# Interface edits in a minibinder against a Salinivibrio KfrA domain protein

The starting design was a 79-residue minibinder, modelled with two helices lying against the KfrA N-terminal DNA-binding domain-containing protein from Salinivibrio.

Target sequence, possibly a single domain of the protein: MSYQAELARALKVLDAKGQTVTVAKVKAQLTTQVPLPLIIQAVKSAKANTPLPEMPSDDARLSDAERISQLEQQVAELSERLATLETQHLNR

Starting binder sequence: SPPERILAANKAIAAALAQEAIDVAREKRGGGEKGARELRRELRDLTSMLKDYLRQNRVPDRIADEVLRSFFAIIRAAQ

Predicted complex (target, then binder):
Amino acid sequence: MSYQAELARALKVLDAKGQTVTVAKVKAQLTTQVPLPLIIQAVKSAKANTPLPEMPSDDARLSDAERISQLEQQVAELSERLATLETQHLNR
Amino acid sequence: SPPERILAANKAIAAALAQEAIDVAREKRGGGEKGARELRRELRDLTSMLKDYLRQNRVPDRIADEVLRSFFAIIRAAQ
């Protein structure tokens, strides 16, 4: 089931119960792991009485790509710091 | 830089959750002991959600601590 469909179902359940839409309540209704930013967006849309935005079916892939980019940058930073230390140690 | 991007993205999540806590606090104002108890429960739930999010995304501890401090600072400033 897509993130959008799961979030829409959760919002319908809360509406049927007459409950105020909150991030904590939406999360409690979910049966799958939905990234927190999407839950926040869904609550915002519900409070604004607007349709849920289209959510990429690959949202987990976007998260992975973002994490890979972060790791690549960390590796590059560590490599540069190591090279600097090696230069300072050897070329003093 | 990656540390600054990680910090900024997670602080935005924290700010959204802090706004939820502020909204609950306004709603429970004047509700006496029952209102105070409900507010504490909501704060505990939102705090746990933020901590779980940071753990699931393997945010470095130093950055996660700063994000949590920002979360509580926003809530405190609104009181």
């Amino acid at each position: 089931m897509s993130y959008q469909a799961e979030l829409a179902r959760a919002l319908k359940v809360l509406d049927a119960k007459g409950q105020t839409v909150t991030v904590a309540k939406v999360k409690a209704q979910l049966t799958t792991q939905v990234p927190l930013p999407l839950i926040i967006q869904a609550v915002k849309s519900a409070k604004a009485n607007t349709p849920l935005p289209e959510m990429p079916s690959d949202d987990a892939r976007l998260s992975d790509a973002e994490r890979i980019s972060q790791l690549e940058q960390q590796v590059a930073e560590l490599s540069e710091r190591l090279a600097t230390l090696e230069t300072q140690h050897l070329n003093r | 830089s990656p540390p600054e991007r990680i910090l900024a993205a997670n602080k935005a999540i924290a700010a959204a959750l802090a706004q939820e806590a502020i909204d609950v606090a306004r709603e429970k104002r004047g509700g006496g002991e029952k209102g105070a108890r409900e507010l504490r429960r909501e704060l505990r739930d939102l705090t746990s959600m933020l901590k779980d999010y940071l753990r699931q995304n393997r945010v470095p501890d130093r950055i996660a601590d700063e994000v949590l401090r920002s979360f509580f600072a926003i809530i405190r400033a609104a009181q």

On the binder's first helix, Ile13, Ala16 and Leu17 covered a hydrophobic patch formed by target Val23, Leu36, Pro37 and Ile40, while Ile6 met target Gln70. Binder Glu20 hydrogen-bonded to the backbone of target Val23 and, like binder Asp23, formed a salt bridge with target Lys47. From the second helix, Met49 rested against target Val23 and Lys27, and Tyr53 against target Leu36 and Pro37.

All structures and changes in binding came from computation, not from measurement. In each round, a script edited the best design so far, here called the template.

## The first helix and the binder's periphery

Round 1 combined Pro2Phe with Arg58Asn and was predicted to leave binding about the same. The binder shifted, and Phe2 grazed target Glu72 where proline had made no lasting contact. Asn58 removed a positive charge from beside target Arg67 but found no partner. Neither edit was kept.

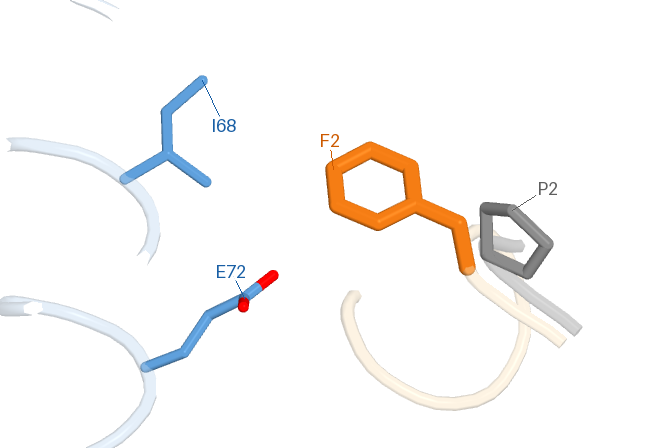
Pro2Phe near target Ile68 and Glu72, with the old binder overlaid on the new pose, the old side chain in gray, the new in orange and target residues in blue. Only one of the repeated predictions is pictured each time, with dashes for its possible hydrogen bonds; the text goes by what most predictions agree on, which may be fewer bonds.

Round 2, Leu17Asp with Glu27Tyr, was predicted to weaken binding severely. Binder Leu17 had nestled against target Val23 and Ile40, whereas Glu27 had only brushed target Thr20. The variant could not be placed reliably and was discarded. Burying a carboxylate in the hydrophobic patch was the likelier cause, although the edits were not tested apart.

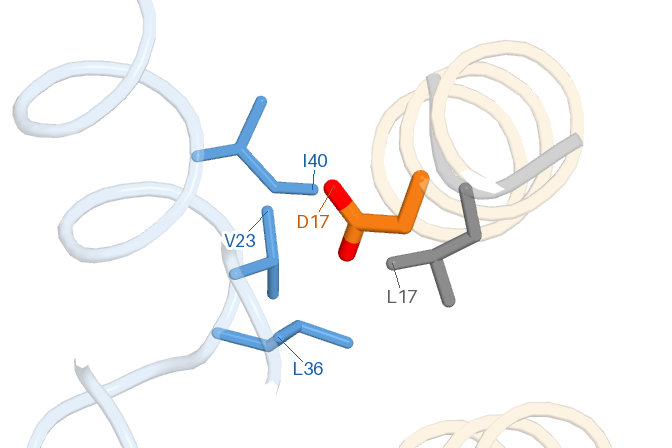
Leu17Asp among target Val23, Leu36 and Ile40, with the variant overlaid on the earlier pose.

In round 3, Pro3Lys came out level with the template in the prediction. Neither proline nor lysine held a contact with the target, so the added charge apparently had nothing to act on. The edit was not adopted.

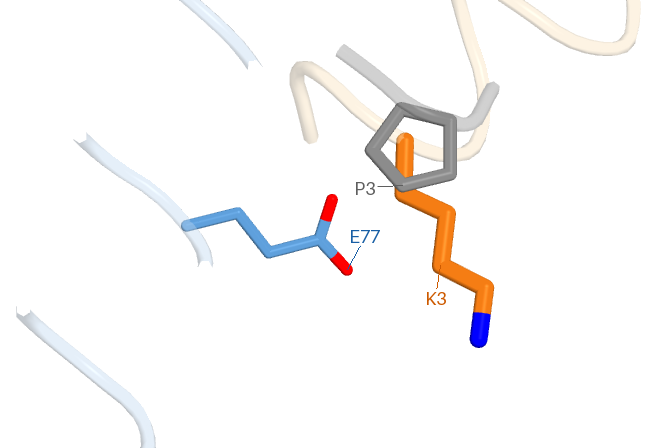
Pro3Lys shown with target Glu77.

Pro2His, in round 4, was expected to have little effect on affinity. Although the binder settled differently, histidine engaged the target no more than proline had, and the template stood.

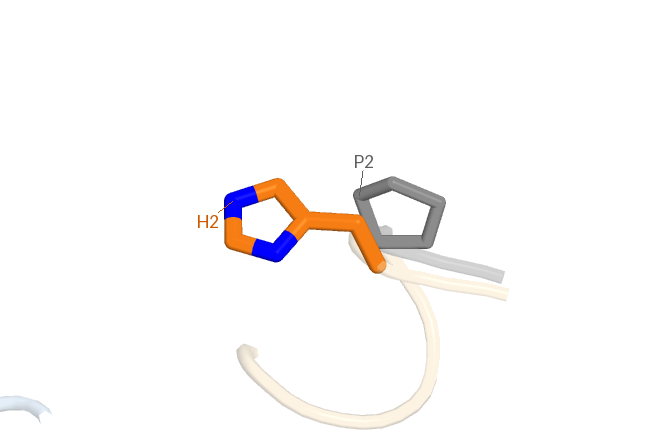
Pro2His, with the old binder overlaid on the new pose and no target residue near enough to draw.

Round 5 introduced Pro2Ser, and predicted binding was essentially unchanged. The small polar side chain, like proline, formed no stable contact. The similar results for such different residues suggested that this tip of the binder contributed little, and the starting design remained the template.

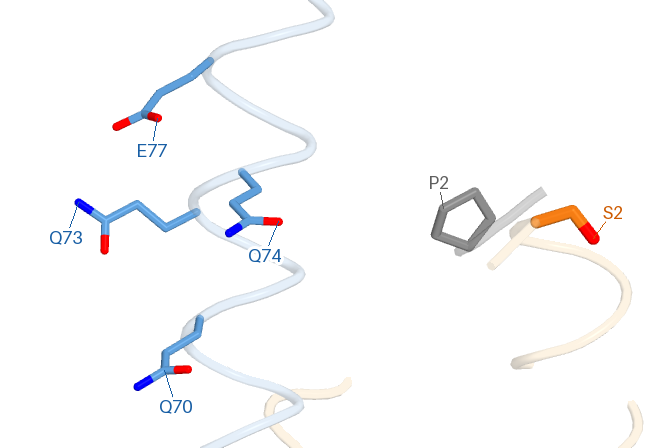
Pro2Ser shown with target Gln70, Gln73, Gln74 and Glu77.

## The second helix near target Gln33 and Pro37

Round 6 paired Tyr53His with Gln56Arg and was predicted to improve binding. In a shifted pose, the smaller ring of binder His53 preserved tyrosine's packing against target Leu36 and Pro37. Binder Gln56 had only skimmed target Gln33 and Arg67, whereas Arg56 lay against Gln33 and hydrogen-bonded to it. Arginine's reach and hydrogen-bond donors offered a plausible explanation, but neither edit could be credited alone. Both entered the template.

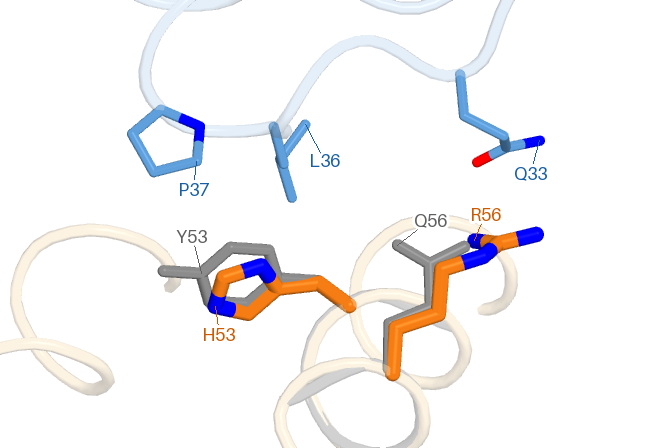
Tyr53His and Gln56Arg with target Gln33, Leu36 and Pro37, the old binder overlaid on the new pose.

## Around target Thr20, Val23 and Lys47

In round 7, Glu20Asp was predicted to strengthen binding. Aspartate retained the packing against target Thr22 and Val23 and the hydrogen bond to the Val23 backbone, though it lacked the salt bridge to target Lys47 in this model. Further along the helix, binder Val24 now met target Thr22, and binder Glu27 met target Thr20. The shorter side chain may have let the helix sit closer while satisfying the same backbone group. Asp20 was carried forward.

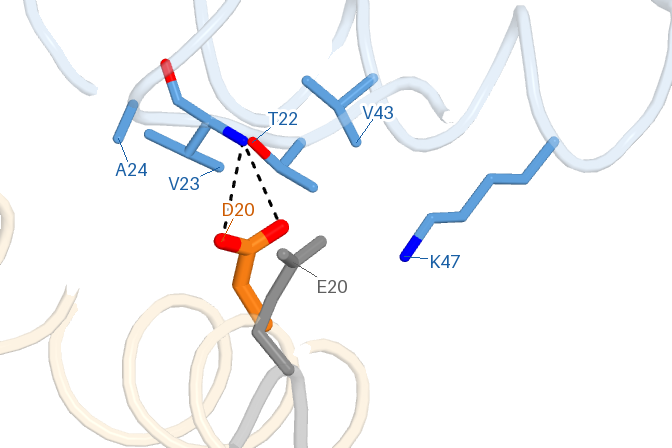
Glu20Asp beside target Thr22, Val23, Ala24, Val43 and Lys47.

Round 8, Asp20Val with Asp23Tyr, came out far behind in the prediction. No dependable pose emerged, and the pair was dropped. Valine's side chain could not replace the hydrogen bond from binder Asp20 to the target backbone, and tyrosine put a bulky ring where Asp23 had paired with target Lys47. Either change could have contributed.

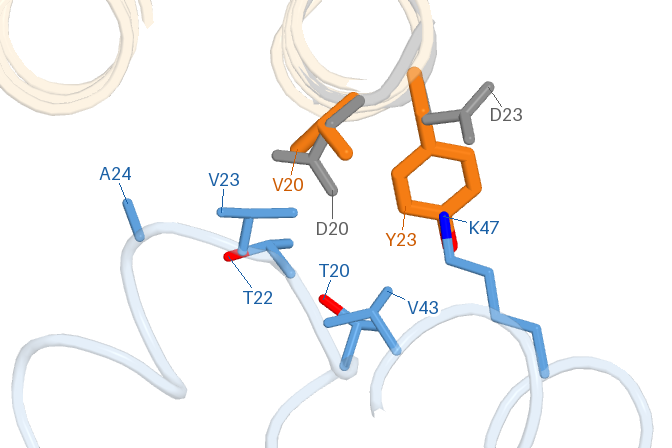
Asp20Val and Asp23Tyr overlaid on the earlier pose, near target Thr20, Thr22, Val23 and Lys47.

Glu27Pro and Asn57Asp, in round 9, were expected to reduce affinity. Binder position 27 lost its packing against target Thr20, and position 57, previously free of the target, gained only a glancing contact with target Gln70. Proline lacks the backbone hydrogen-bond donor that a helix uses and may have distorted this one, but its effect was not isolated. The template was retained.

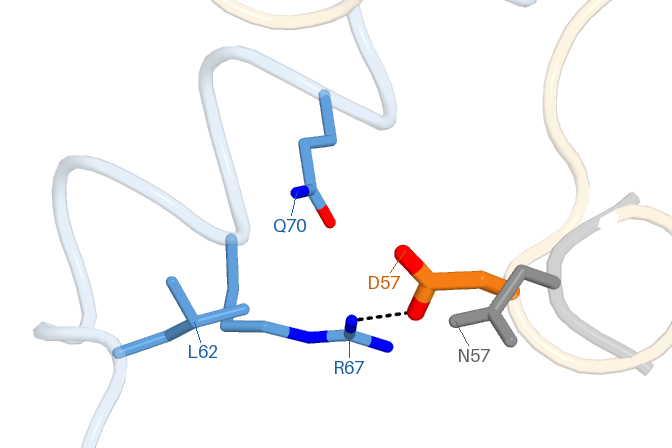
Asn57Asp shown with target Leu62, Arg67 and Gln70.

Round 10 joined Asp23Ile to Asn57Met and was predicted to impair binding greatly. Binder Ile23 exchanged the salt bridge for faint contacts with target Thr20 and Lys47, while Met57 gained packing against target Ile68 and Leu71 as the binder moved. New hydrophobic contact was thus no guarantee of a better design. The contacts did not reveal which edit did the harm, and neither was kept.

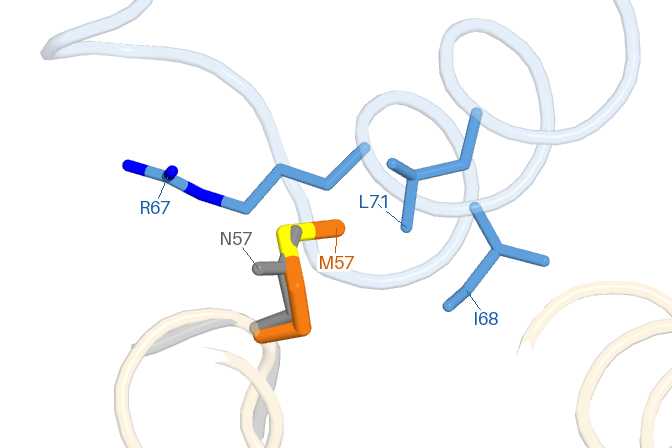
Asn57Met with target Arg67, Ile68 and Leu71, the old binder overlaid on the new pose.

In round 11, Glu27Lys made no appreciable difference to predicted binding. Lysine lay against target Thr20 as glutamate had, and a change of pose brought binder Ile13 onto target Val75. Charge seemed unimportant beside this neutral threonine, and Glu27 stayed.

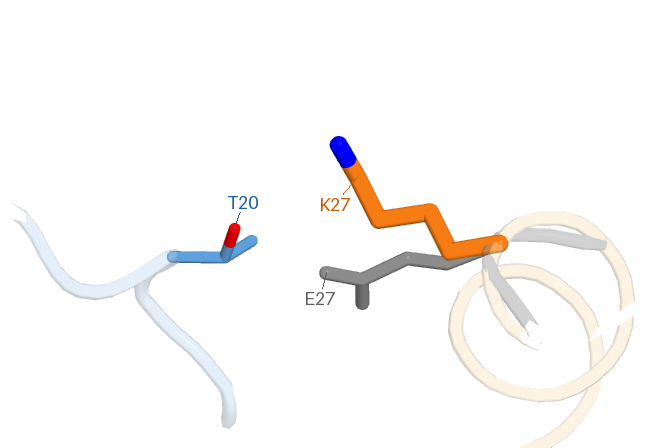
Glu27Lys beside target Thr20, with the old binder overlaid on the new pose.

The Asp20Lys variant of round 12 was expected to be a much weaker binder. Aspartate had fitted against target Thr22 and Val23, but with lysine the binder had no well-defined placement. A long, positive side chain could not accept the backbone hydrogen bond and may also have been repelled by target Lys47. The template kept Asp20.

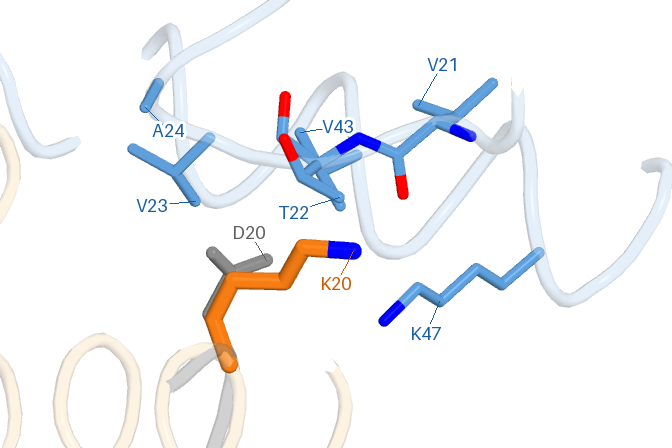
Asp20Lys overlaid on the earlier pose, with target Thr22, Val23, Ala24 and Lys47.

## The rim near target Ile40 and Lys44

Round 13, Ala16Glu with Glu42Gln, was expected to enhance affinity. Binder Glu16 maintained alanine's contact with target Ile40 and added a salt bridge to target Lys44. Binder position 42 stayed marginal, grazing target Ala24 but no longer Thr22, and binder Met49 gained packing against target Leu36. Glutamate seemed suited to this rim, offering a short hydrocarbon stretch for the isoleucine and a charge for the lysine, although Gln42 may have shared in the gain. Both edits were carried forward.

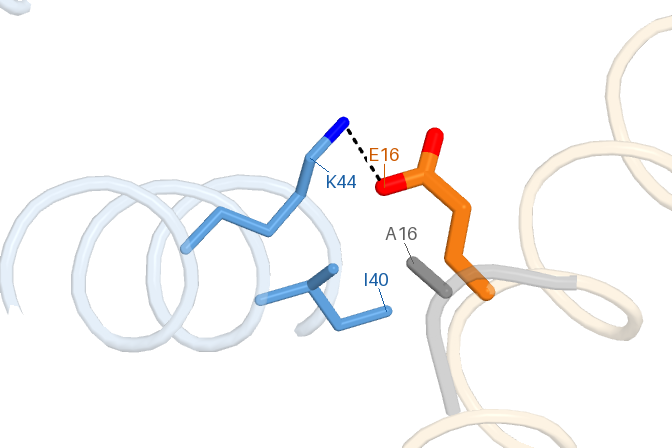
Ala16Glu beside target Ile40 and Lys44.

In round 14, Glu16Tyr with Gln42Thr came out behind in the prediction. Binder Tyr16 spread over target Val23, Ile40, Val43 and Lys44 but gave up the salt bridge, while Thr42, like glutamine, hardly reached target Ala24. Binder Ile13 moved from target Pro37 to Ile40, which binder Leu17 no longer covered. Binder Asp20 gained a hydrogen bond to the backbone of target Ala24 but lost a salt bridge to Lys47 that was present in the current template. The ring may have disturbed its neighbours, and neither edit was adopted.

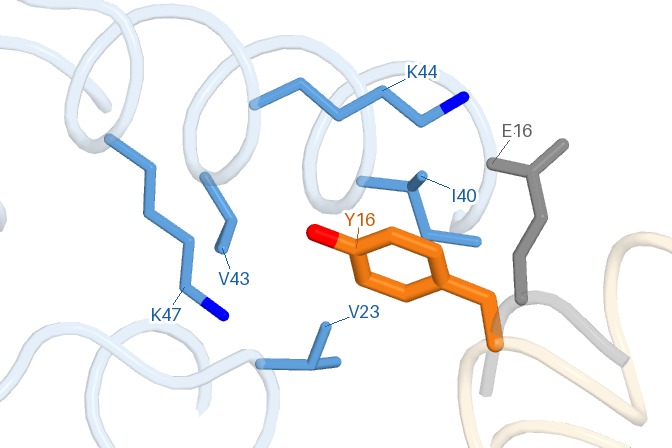
Glu16Tyr among target Val23, Ile40, Val43, Lys44 and Lys47.

## The borders of the hydrophobic patch

Round 15 combined Asp23Glu with His53Leu and was predicted to weaken binding sharply. Binder Glu23 kept the salt bridge to target Lys47 and added contact with Thr22. Leu53, however, only brushed target Pro37, where histidine had covered both Leu36 and Pro37. Binder Ile13 also lost those two residues, and Arg56 lost its packing against target Gln33. A new salt bridge from binder Glu27 to target Lys25 and packing of binder Gln42 against target Ala24 did not compensate. The losses clustered around position 53, suggesting that its ring mattered, and the pair was rejected.

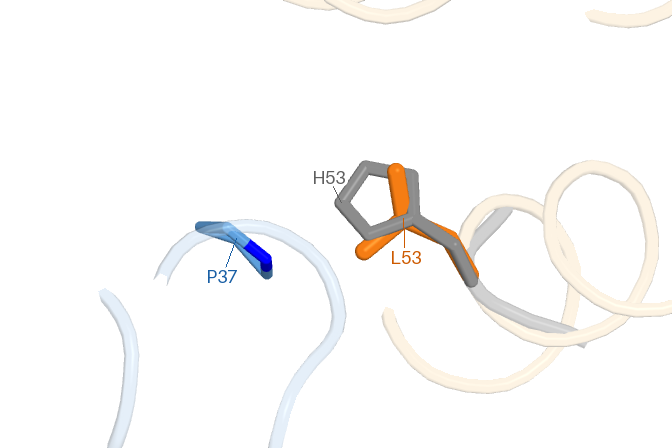
His53Leu beside target Pro37, with the old binder overlaid on the new pose.

Asp20Asn and Asp23Glu, in round 16, left expected affinity about where it was. In a shifted pose, binder Asn20 kept the packing and backbone hydrogen bond at target Val23 but lost Thr22 and Lys47. Binder Glu23 still paired with that lysine, and Gln42 gained a hydrogen bond to target Thr22 and packing against Ala24. A short hydrogen-bond acceptor therefore seemed more important than charge at position 20, and the tolerance of Glu23 pointed to Leu53 as the liability in round 15. The template did not change.

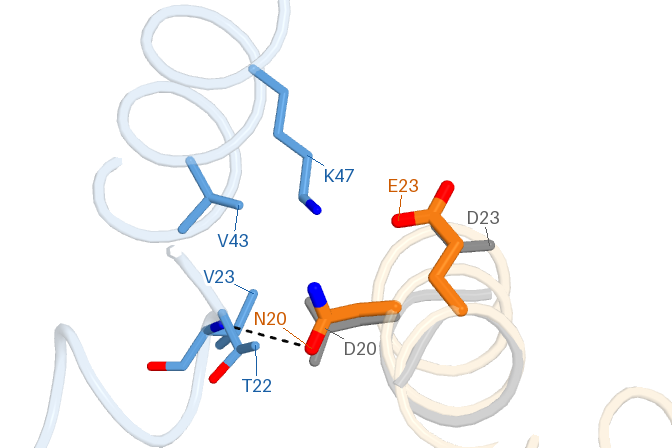
Asp20Asn and Asp23Glu with target Thr22, Val23, Val43 and Lys47.

Round 17 made Glu16Tyr alone, which was predicted to impair binding severely. Tyrosine again traded the salt bridge for packing across target Val23, Ile40, Val43 and Lys44. The binder shifted, its Val24 leaving target Thr22 and its Met49 leaving target Leu36. The ring's broader contact apparently could not repay these losses, and Glu16 stayed. The contacts did not clearly explain the milder setback alongside Gln42Thr.

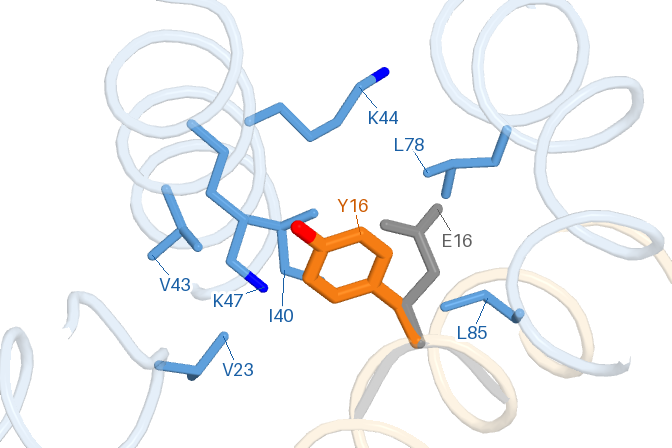
Glu16Tyr with target Val23, Ile40, Val43 and Lys44, the old binder overlaid on the new pose.

In round 18, Pro2Gly with Asp23Gly came out roughly even in the prediction. Neither glycine held the target, so a faint contact with target Glu72 and the salt bridge from position 23 to target Lys47 both disappeared. Binder Gln42 gained a hydrogen bond to target Thr22 and packing against Ala24. The bridge was apparently either dispensable or offset by these gains. The edits were not kept.

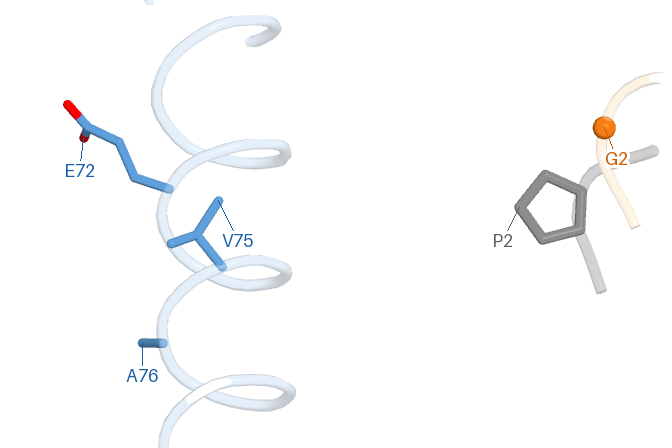
Pro2Gly shown with target Glu72, Val75 and Ala76.

## The interface as a whole

The best design was the template from round 13, carrying Ala16Glu, Glu20Asp, Glu42Gln, Tyr53His and Gln56Arg. It was expected to be a far stronger binder than the starting design, and its interface was modelled with confidence.

Final binder sequence: SPPERILAANKAIAAELAQDAIDVAREKRGGGEKGARELRRQLRDLTSMLKDHLRRNRVPDRIADEVLRSFFAIIRAAQ

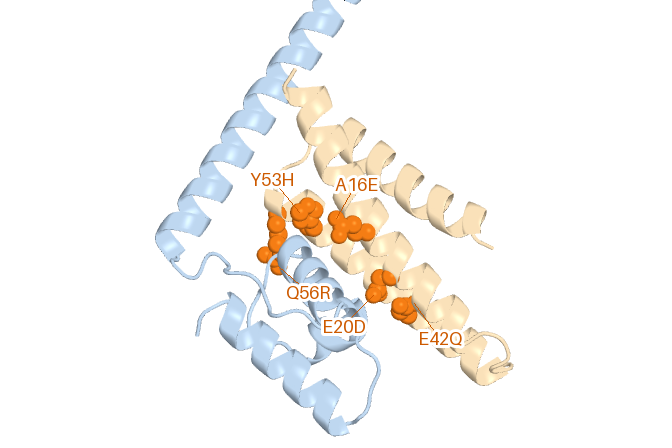
The final complex, with the target in pale blue, the binder in pale orange and side chains that differ from the start as orange spheres.

The predictions favored a hydrophobic centre, with binder Ile13, Leu17, Leu46 and Met49 covering target Val23, Leu36, Pro37 and Ile40, and binder Val24 resting on target Thr22. At binder position 20, they favored a short hydrogen-bond acceptor facing the target Val23 backbone: aspartate, with asparagine tolerated alongside Glu23. Around the centre, they favored Glu16 for target Ile40 and Lys44, a ring such as His53 over target Leu36 and Pro37, and Arg56 at target Gln33, although each arrived as part of a pair.

Binder positions 2 and 3 were permissive, position 27 accepted either charge, and position 23 tolerated glutamate or glycine in paired edits. The clearest choices to avoid were lysine at 20 and tyrosine at 16. Paired edits also cast doubt on aspartate at 17, valine at 20, isoleucine or tyrosine at 23, proline at 27, leucine at 53, and aspartate or methionine at 57. Overall, the predictions favored an uncharged hydrophobic centre bordered by polar side chains of suitable length, rather than extra hydrophobic bulk at the rim.